Client: What part of the target does this nanobody cover?

Consultant: It covers a largely helical patch of a bacterial DUF6915 domain-containing protein, along with a neighbouring strand and loops. Acidic and polar side chains lie next to hydrophobic ones there. Every structure and binding effect we discuss comes from computation, not measurement.

Client: Here are the sequences, each numbered straight along its chain, with no antibody scheme.

Target: MAHPYHHAVSSARTFGGQPEEYLPIHNWFDQTKAHLPDVRHRALLHSSFGIFLCEQVFGATLTLATGRQVPVRLIGEQHVREDMGGEIPTVQDWLGDLPLRPWMTRGAARLSEEGT

Starting nanobody: EVQLVESGGGLVQPGGSLRLSCAASGVDVSNSIMGWFRQAPGKGREFVATHIIYEGEERTNYADSVKGRFTISRDNAGNSVYLQMNSLRAEDTAVYYCLFKRLTYGIGSGGTNYWGQGTQVTVSS

Co-folded model of the target and the binder:
Amino acid sequence: MAHPYHHAVSSARTFGGQPEEYLPIHNWFDQTKAHLPDVRHRALLHSSFGIFLCEQVFGATLTLATGRQVPVRLIGEQHVREDMGGEIPTVQDWLGDLPLRPWMTRGAARLSEEGT
Amino acid sequence: EVQLVESGGGLVQPGGSLRLSCAASGVDVSNSIMGWFRQAPGKGREFVATHIIYEGEERTNYADSVKGRFTISRDNAGNSVYLQMNSLRAEDTAVYYCLFKRLTYGIGSGGTNYWGQGTQVTVSS
């Protein structure tokens, strides 16, 4: 699993504290590398929705060893922008051109018995 | 239930050495930070050194003011962290606090810091 230490250093530089305090959040964004072998793994969490999920997992703030509280949303935005050329893609940006497949629906397509 | 017990502080001359120890109980070490912060009279608490265990990897980090002089280590079999302090200077005089922080954050939690009561280090000729 790739080690996102450079993101953690950036977070510590921007928000204070030590890089180690940010690693769980940055590793969380990159956990999808275990499921896709290239940069497309980022479609899963490197988005505005991924940042929303990050807040659900870690809460609204990270409390540093000094007692300072850092908004998790800002940490997530920093991670995604650093990996996405300064942008925060939406789910539509990532998946809007994904071909629809039959398994994406609940109902199986079935031949009508009347299709006669 | 998390308890941290520091030891090893004392009075030492400039250029001398001390070794601080911190024993943690009630903790899971598999994903955690242990480390040292210090507070000099009339100043805020400042970072000294950390030892991280995370996803089977170990890393250390040091304040610039102590790099090359201080070495942090952790007992592989237990819940103890050590700070070897060499080439001590007057500006190293402070109360040194042990930190424990879990890196397995709970749902909706941004982490909890646990602190020892501190051990005094005095560097004086």
């Amino acid at each position: 699993m790739a080690h996102p230490y450079h993101h953690a250093v950036s977070s510590a530089r921007t928000f204070g504290g030590q890089p180690e305090e940010y690693l769980p959040i940055h590793n969380w964004f990159d956990q999808t590398k275990a499921h896709l072998p290239d940069v497309r793994h980022r479609a899963l969490l490197h988005s505005s929705f991924g940042i929303f999920l990050c807040e659900q997992v870690f809460g609204a703030t990270l409390t540093l060893a000094t007692g300072r509280q850092v908004p998790v949303r800002l940490i997530g935005e920093q991670h995604v922008r650093e990996d996405m050329g300064g942008e925060i893609p939406t789910v539509q940006d990532w998946l809007g051109d994904l071909p629809l497949r039959p398994w994406m629906t609940r109902g199986a397509a079935r031949l009508s018995e009347e299709g006669t | 239930e998390v308890q941290l017990v520091e030891s090893g502080g004392g009075l030492v001359q400039p250029g001398g050495s001390l070794r601080l120890s911190c024993a943690a109980s009630g903790v899971d070490v598999s994903n955690s930070i242990m480390g040292w912060f210090r507070q000099a009279p009339g100043k805020g608490r400042e970072f000294v050194a950390t030892h991280i265990i995370y996803e089977g990897e170990e890393r250390t980090n040091y304040a610039d003011s102590v790099k090359g002089r201080f070495t942090i280590s952790r007992d592989n079999a237990g819940n103890s962290v050590y700070l070897q302090m060499n080439s001590l200077r007057a500006e190293d005089t402070a109360v040194y606090y042990c930190l424990f922080k879990r890196l397995t954050y709970g749902i909706g939690s941004g982490g909890t810091n646990y602190w020892g009561q501190g051990t005094q280090v005095t560097v004086s000729s």

Each design is compared with the best so far, the template, which begins as this nanobody. What happens with the mutations E57W and L103I?

Consultant: That design is predicted to bind far more weakly. In the template, CDR2 residue Glu57 has no lasting contact, while Leu103 in CDR3 rests against target Pro24. The mutant cannot be placed reliably on the target, and neither mutation can be blamed alone.

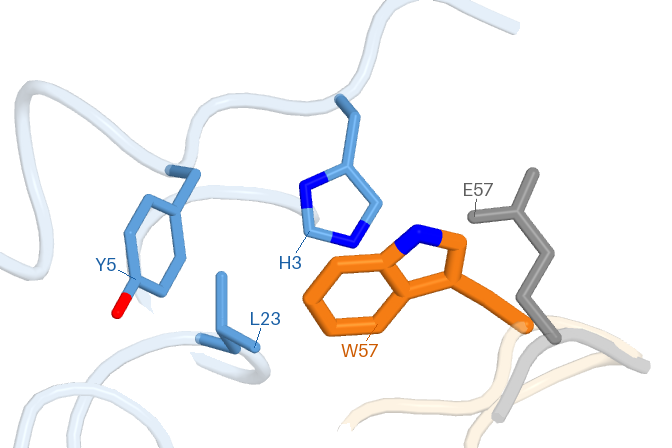
E57W is overlaid on the template's pose near target His3, Tyr5 and Leu23, with the old side chain gray, the new one orange and target residues blue. Each close-up shows one of several predicted models, with close polar atoms joined by dashes; the text goes by what most predictions agree on, which may be fewer bonds.

Client: What about I52V with L103Y?

Consultant: This pair is also predicted to bind much more weakly. It alters both CDR2's Ile52, which leans on target Glu20, and the leucine against target Pro24. No dependable binding position emerges to show whether the smaller valine, the larger tyrosine or both are responsible.

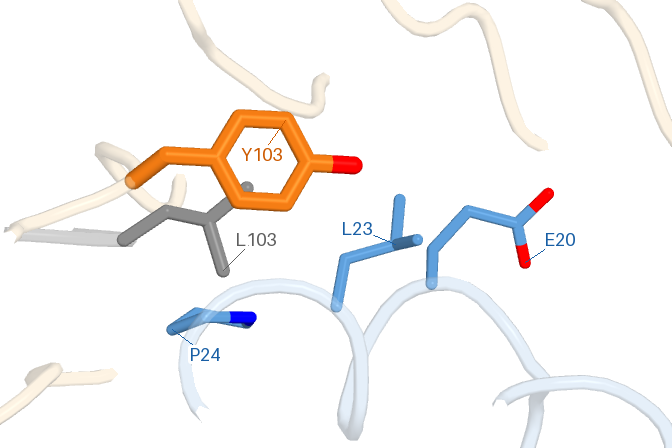
L103Y is shown with target Glu20, Leu23 and Pro24.

Client: And L99Y with Y105V, both in CDR3?

Consultant: The prediction is that it binds far more weakly. Binder Leu99 only grazes target Ala65, but Tyr105 lies against target Pro24, Phe58 and Leu62 and hydrogen-bonds to the backbone of target Glu21. Losing that ring is a plausible cause, though the mutations are combined and their new contacts are uncertain.

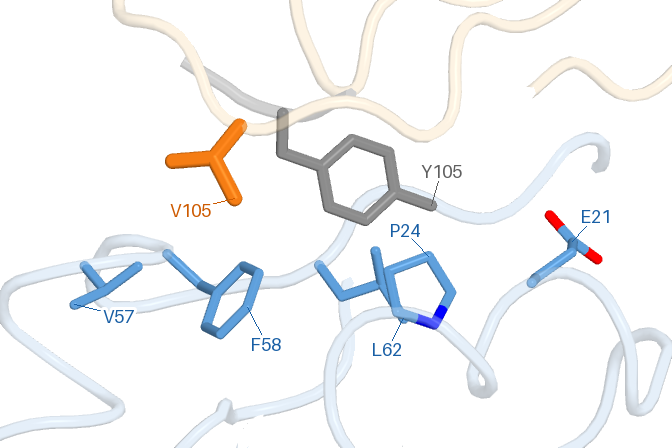
Y105V is overlaid on the template's pose among target Glu21, Pro24, Val57, Phe58 and Leu62.

Client: How do L103I and Y105R fare?

Consultant: With these, the nanobody is predicted to bind much more weakly. Both original side chains touch target Pro24, and the mutant has no convincing fit. Arginine may suit this hydrophobic patch poorly, but its effect is mixed with the isoleucine's.

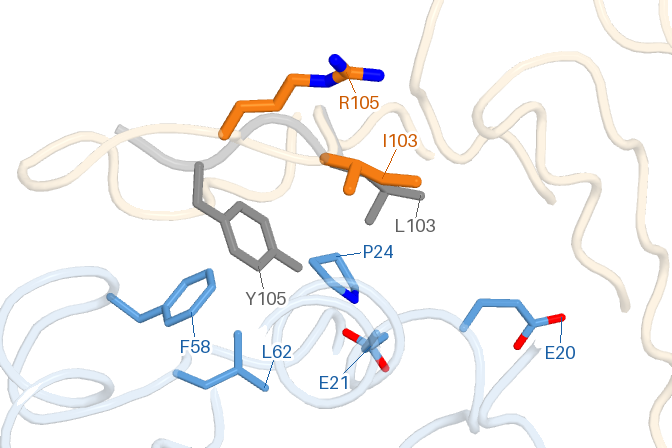
Y105R and L103I are placed on the template's pose beside target Glu20, Glu21, Pro24, Phe58 and Leu62.

Client: What does Y105V do alone?

Consultant: It is predicted to bind more weakly. Valine keeps none of the tyrosine's steady contacts. Elsewhere, binder Lys101 loses its salt bridge to target Glu21, and binder Gly110 its backbone hydrogen bond to target Phe58. That suggests the tyrosine also helps hold the rest of CDR3 in place.

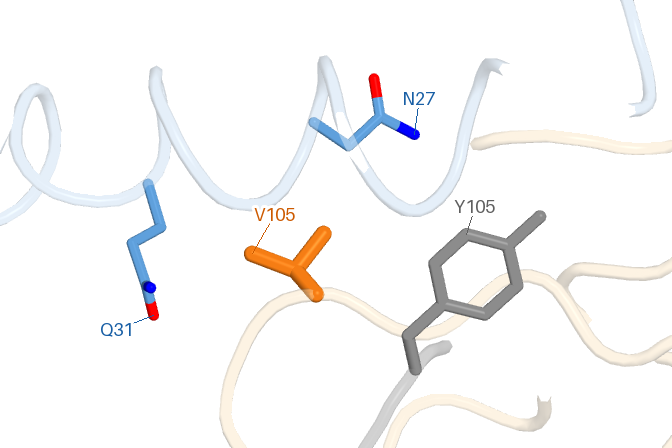
Y105V appears near target Asn27 and Gln31, with the old binder laid onto the new pose.

Client: And Y105I?

Consultant: Again the design is predicted to bind more weakly, here without a trustworthy placement. Isoleucine is hydrophobic, but it has neither a flat ring to lay on target Pro24 nor a hydroxyl for the backbone of target Glu21. Hydrophobicity alone seems insufficient.

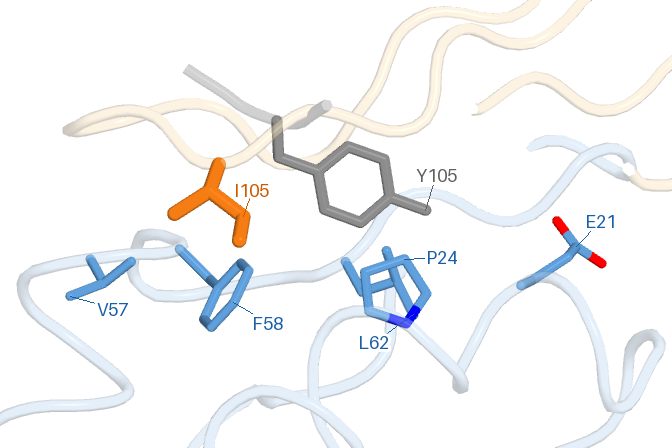
Y105I is superimposed on the template's pose with target Glu21, Pro24, Val57, Phe58 and Leu62.

Client: What about G108S, further along CDR3?

Consultant: The serine version is predicted to bind far more weakly. Binder Gly108 forms a backbone-to-backbone hydrogen bond with target Val57. Glycine permits turns and close approaches that other residues resist, so even a small side chain may disturb the loop, although the mutant's position is too uncertain to show this.

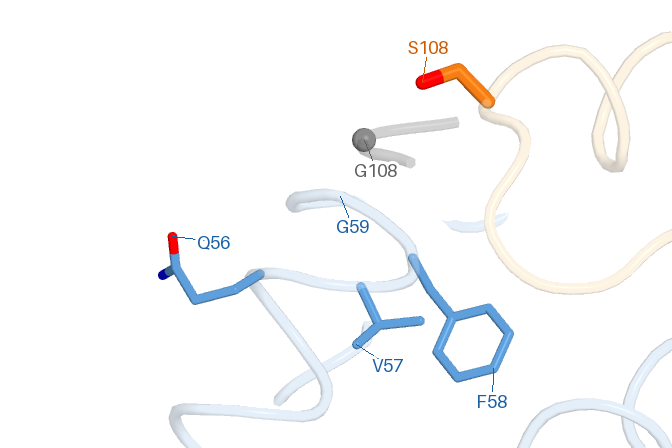
G108S is overlaid on the template's pose beside target Gln56, Val57, Phe58 and Gly59.

Client: How does Y105K compare with the template?

Consultant: It is predicted to bind much more weakly, and no reliable complex emerges. Where the tyrosine ring meets target Pro24, Phe58 and Leu62, lysine offers a flexible chain with a charged tip, which is probably costly to shield from water.

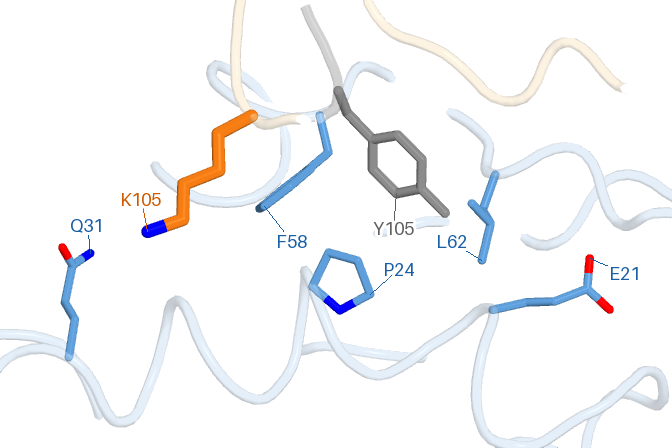
Y105K is placed on the template's pose among target Glu21, Pro24, Gln31, Phe58 and Leu62.

Client: What happens with I52Y?

Consultant: That mutant is predicted to bind far more weakly. The original isoleucine sits against target Glu20, and a tyrosine ring may be too large for the space. With no settled placement for the mutant, crowding remains an inference.

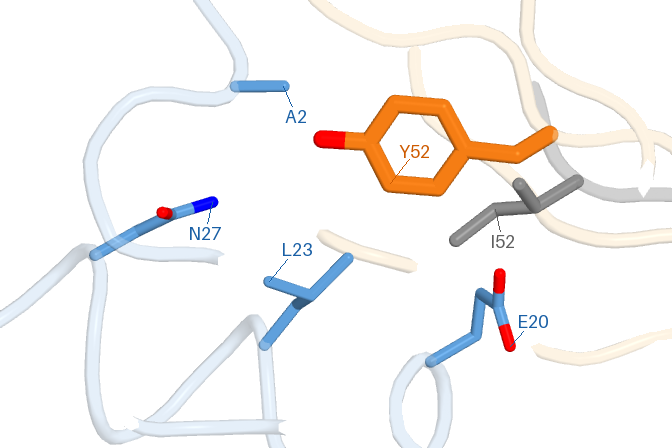
I52Y is shown with target Ala2, Glu20, Leu23 and Asn27.

Client: And Y105T?

Consultant: With threonine, the design is predicted to bind more weakly. Its new contacts cannot be read with confidence. Threonine has a hydroxyl, but is probably too short to reach the backbone of target Glu21 while covering the hydrophobic patch as tyrosine does.

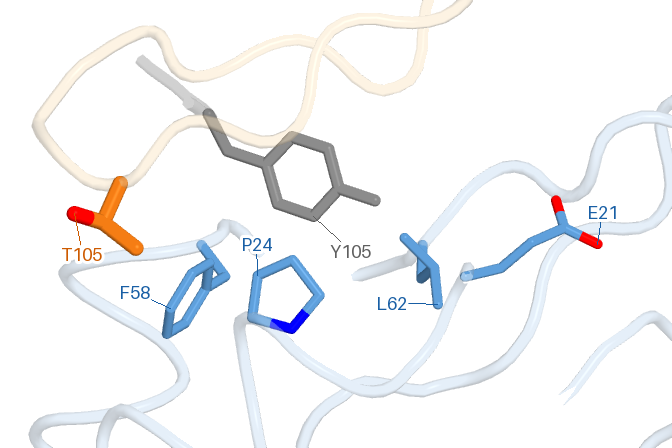
Y105T is overlaid on the template's pose near target Glu21, Pro24, Phe58 and Leu62.

Client: What about R59N together with G108Q?

Consultant: The combination is predicted to bind far more weakly. CDR2's Arg59 forms a salt bridge with target Glu20, and both touches and hydrogen-bonds to target Tyr5. Asparagine lacks its charge and reach, while glutamine adds bulk where binder Gly108 meets target Val57. Either could hurt, and there is no dependable structure to consult.

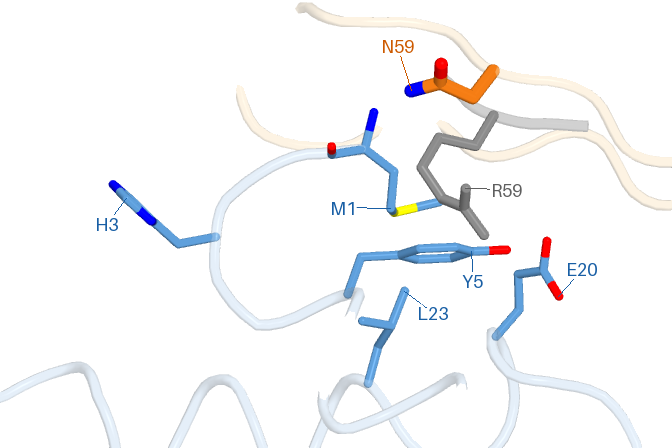
R59N is shown with target Met1, His3, Tyr5, Glu20 and Leu23.

Client: How does I52N fare?

Consultant: This design is predicted to bind more tightly, and it becomes the template. Asn52 keeps the isoleucine's packing against target Glu20 and adds hydrogen bonds to target Gln18 and Glu20. Binder Thr50 also gains a hydrogen bond to that Gln18, though binder Tyr54 stops packing against target Asn27. A compact amide seems to suit these polar neighbours better than a hydrocarbon chain or a large ring.

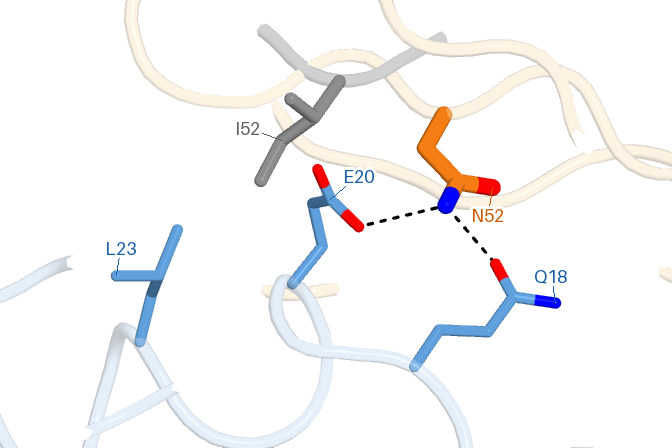
I52N is shown beside target Gln18, Glu20 and Leu23.

Client: With Asn52 in place, what does I33F do?

Consultant: The result is predicted to bind more weakly. In this template, CDR1's Ile33 touches target Glu21, and phenylalanine extends to target Gln18 and Ala65 too. Binder Phe47, Tyr54 and Asn61 also gain contacts. However, hydrogen bonds from binder Asn52 to target Gln18 and from binder Arg59 to target Tyr5 disappear, as does binder Phe37's packing against target Thr66. The ring may gain its contacts by displacing more useful ones.

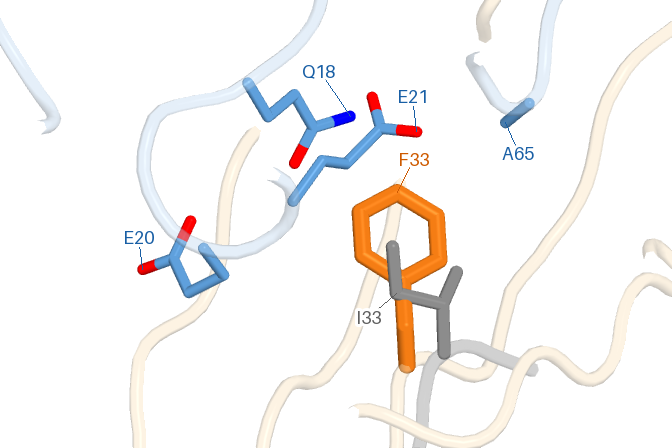
I33F is shown with target Gln18, Glu20, Glu21 and Ala65.

Client: And Y54F with G110P?

Consultant: That pair is predicted to bind more weakly. In CDR2, Phe54 keeps the tyrosine's contact with target Leu23 and Pro24, but rests against target Asn27 instead of hydrogen-bonding to it. Binder Gly110 makes backbone hydrogen bonds with target Phe58 and Thr63, whereas proline, which has no backbone NH, holds no lasting contact. Both mutations remove hydrogen bonding, so either may contribute.

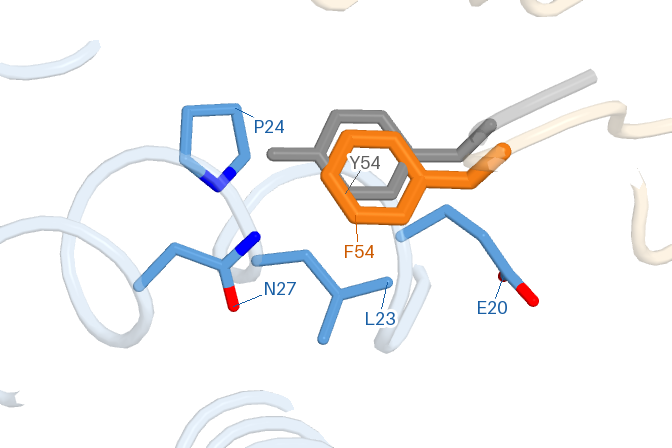
Y54F is shown among target Glu20, Leu23, Pro24 and Asn27.

Client: What about S109N?

Consultant: It is predicted to bind about as tightly as the template, which stays as it is. CDR3's Ser109 only brushes target Val57, Phe58 and Gly59, and asparagine likewise skims the valine and phenylalanine. Binder Tyr54 regains packing against target Asn27, with no evident benefit.

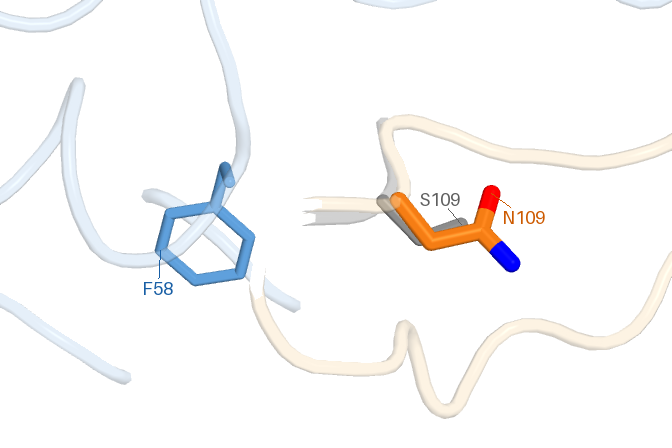
S109N is shown next to target Phe58.

Client: What does Y105T do in the template carrying Asn52?

Consultant: Here too, it is predicted to bind more weakly. Threonine still touches target Pro24, but gives up the contacts with target Phe58, Leu62 and Glu21. Binder Gly108 and Gly110 also lose their backbone hydrogen bonds to target Val57 and Phe58, respectively. As with valine, removing the ring appears to loosen the surrounding loop.

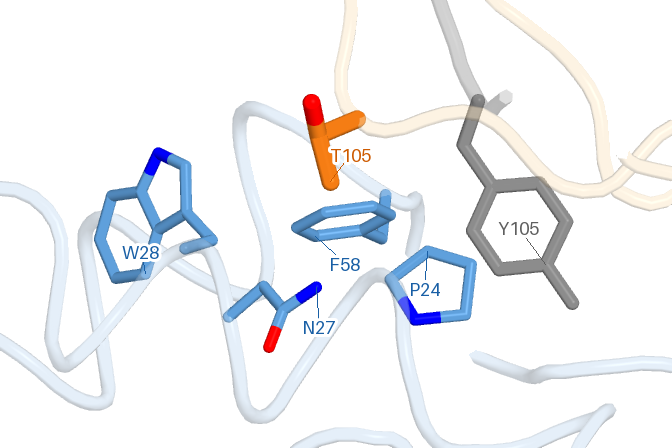
Y105T appears with target Pro24, Asn27, Trp28 and Phe58, with the old binder laid onto the new pose.

Client: How about E57R with T104R?

Consultant: The double mutant is predicted to bind more tightly, so both mutations join the template. Neither position, in CDR2 and CDR3 respectively, has a steady target contact before or after, although binder Arg59 gains a hydrogen bond to target Gln18. The added positive charge may favor a surface bearing target Glu20 and Glu21. Direct contacts do not establish that, and neither mutation can take the credit alone.

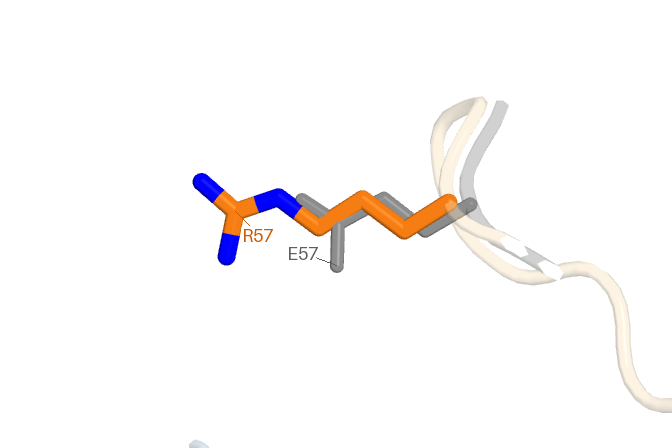
E57R is shown with no target residue close enough to draw.

Client: And R102P?

Consultant: This design is predicted to bind more tightly and becomes the template. Neither arginine nor proline at this CDR3 position makes a lasting contact, but the neighbouring binder Lys101 gains packing against target Ala65. Proline restricts the backbone and may steady a useful loop shape, though the contacts alone cannot show that.

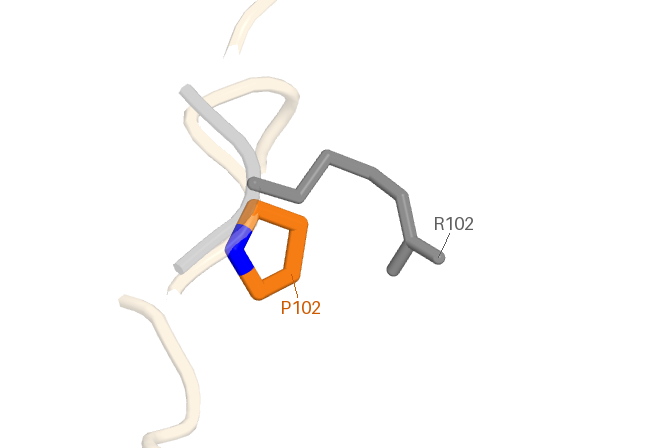
R102P is shown without target residues, as none lies near enough.

Client: Which design is best overall?

Consultant: The one carrying I52N, E57R, R102P and T104R. It is predicted to bind far more tightly than the starting nanobody, and its interface is modelled with confidence.

Its sequence is: EVQLVESGGGLVQPGGSLRLSCAASGVDVSNSIMGWFRQAPGKGREFVATHNIYEGRERTNYADSVKGRFTISRDNAGNSVYLQMNSLRAEDTAVYYCLFKPLRYGIGSGGTNYWGQGTQVTVSS

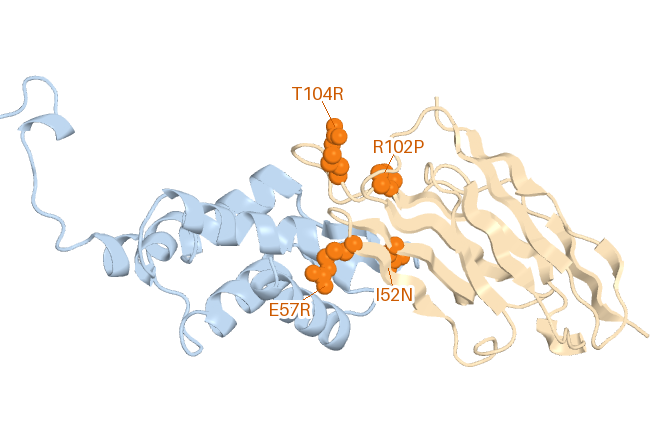
The whole final complex has the target in pale blue and the binder in pale orange, with side chains that differ from the start as orange spheres.

Client: So what does this target want from a binder?

Consultant: The predictions favor a CDR3 with tyrosine at 105, its ring against target Pro24, Phe58 and Leu62, with a hydrogen bond to the backbone of target Glu21. They favor keeping binder Gly108 and Gly110, whose backbones pair with target Val57, Phe58 and Thr63. Binder Lys101 supplies a salt bridge to target Glu21, and binder Asn113 and Phe37 meet target Ala65, though no mutation tests these.

Around target Gln18 and Glu20, they favor polar partners from CDR2: a compact asparagine at 52, supported by Thr50 and a long, positive Arg59. Binder Tyr54 adds a ring and a hydrogen bond along the same target helix. Away from direct contact, they favor proline at binder position 102 and arginines at 57 and 104, taken as a pair.

The binder changes they argue against are smaller or charged residues at 105, large rings at 33 or 52, and a side chain at 108. Proline at 110 and replacements for Leu103 also deserve caution, although that evidence comes only from paired mutations.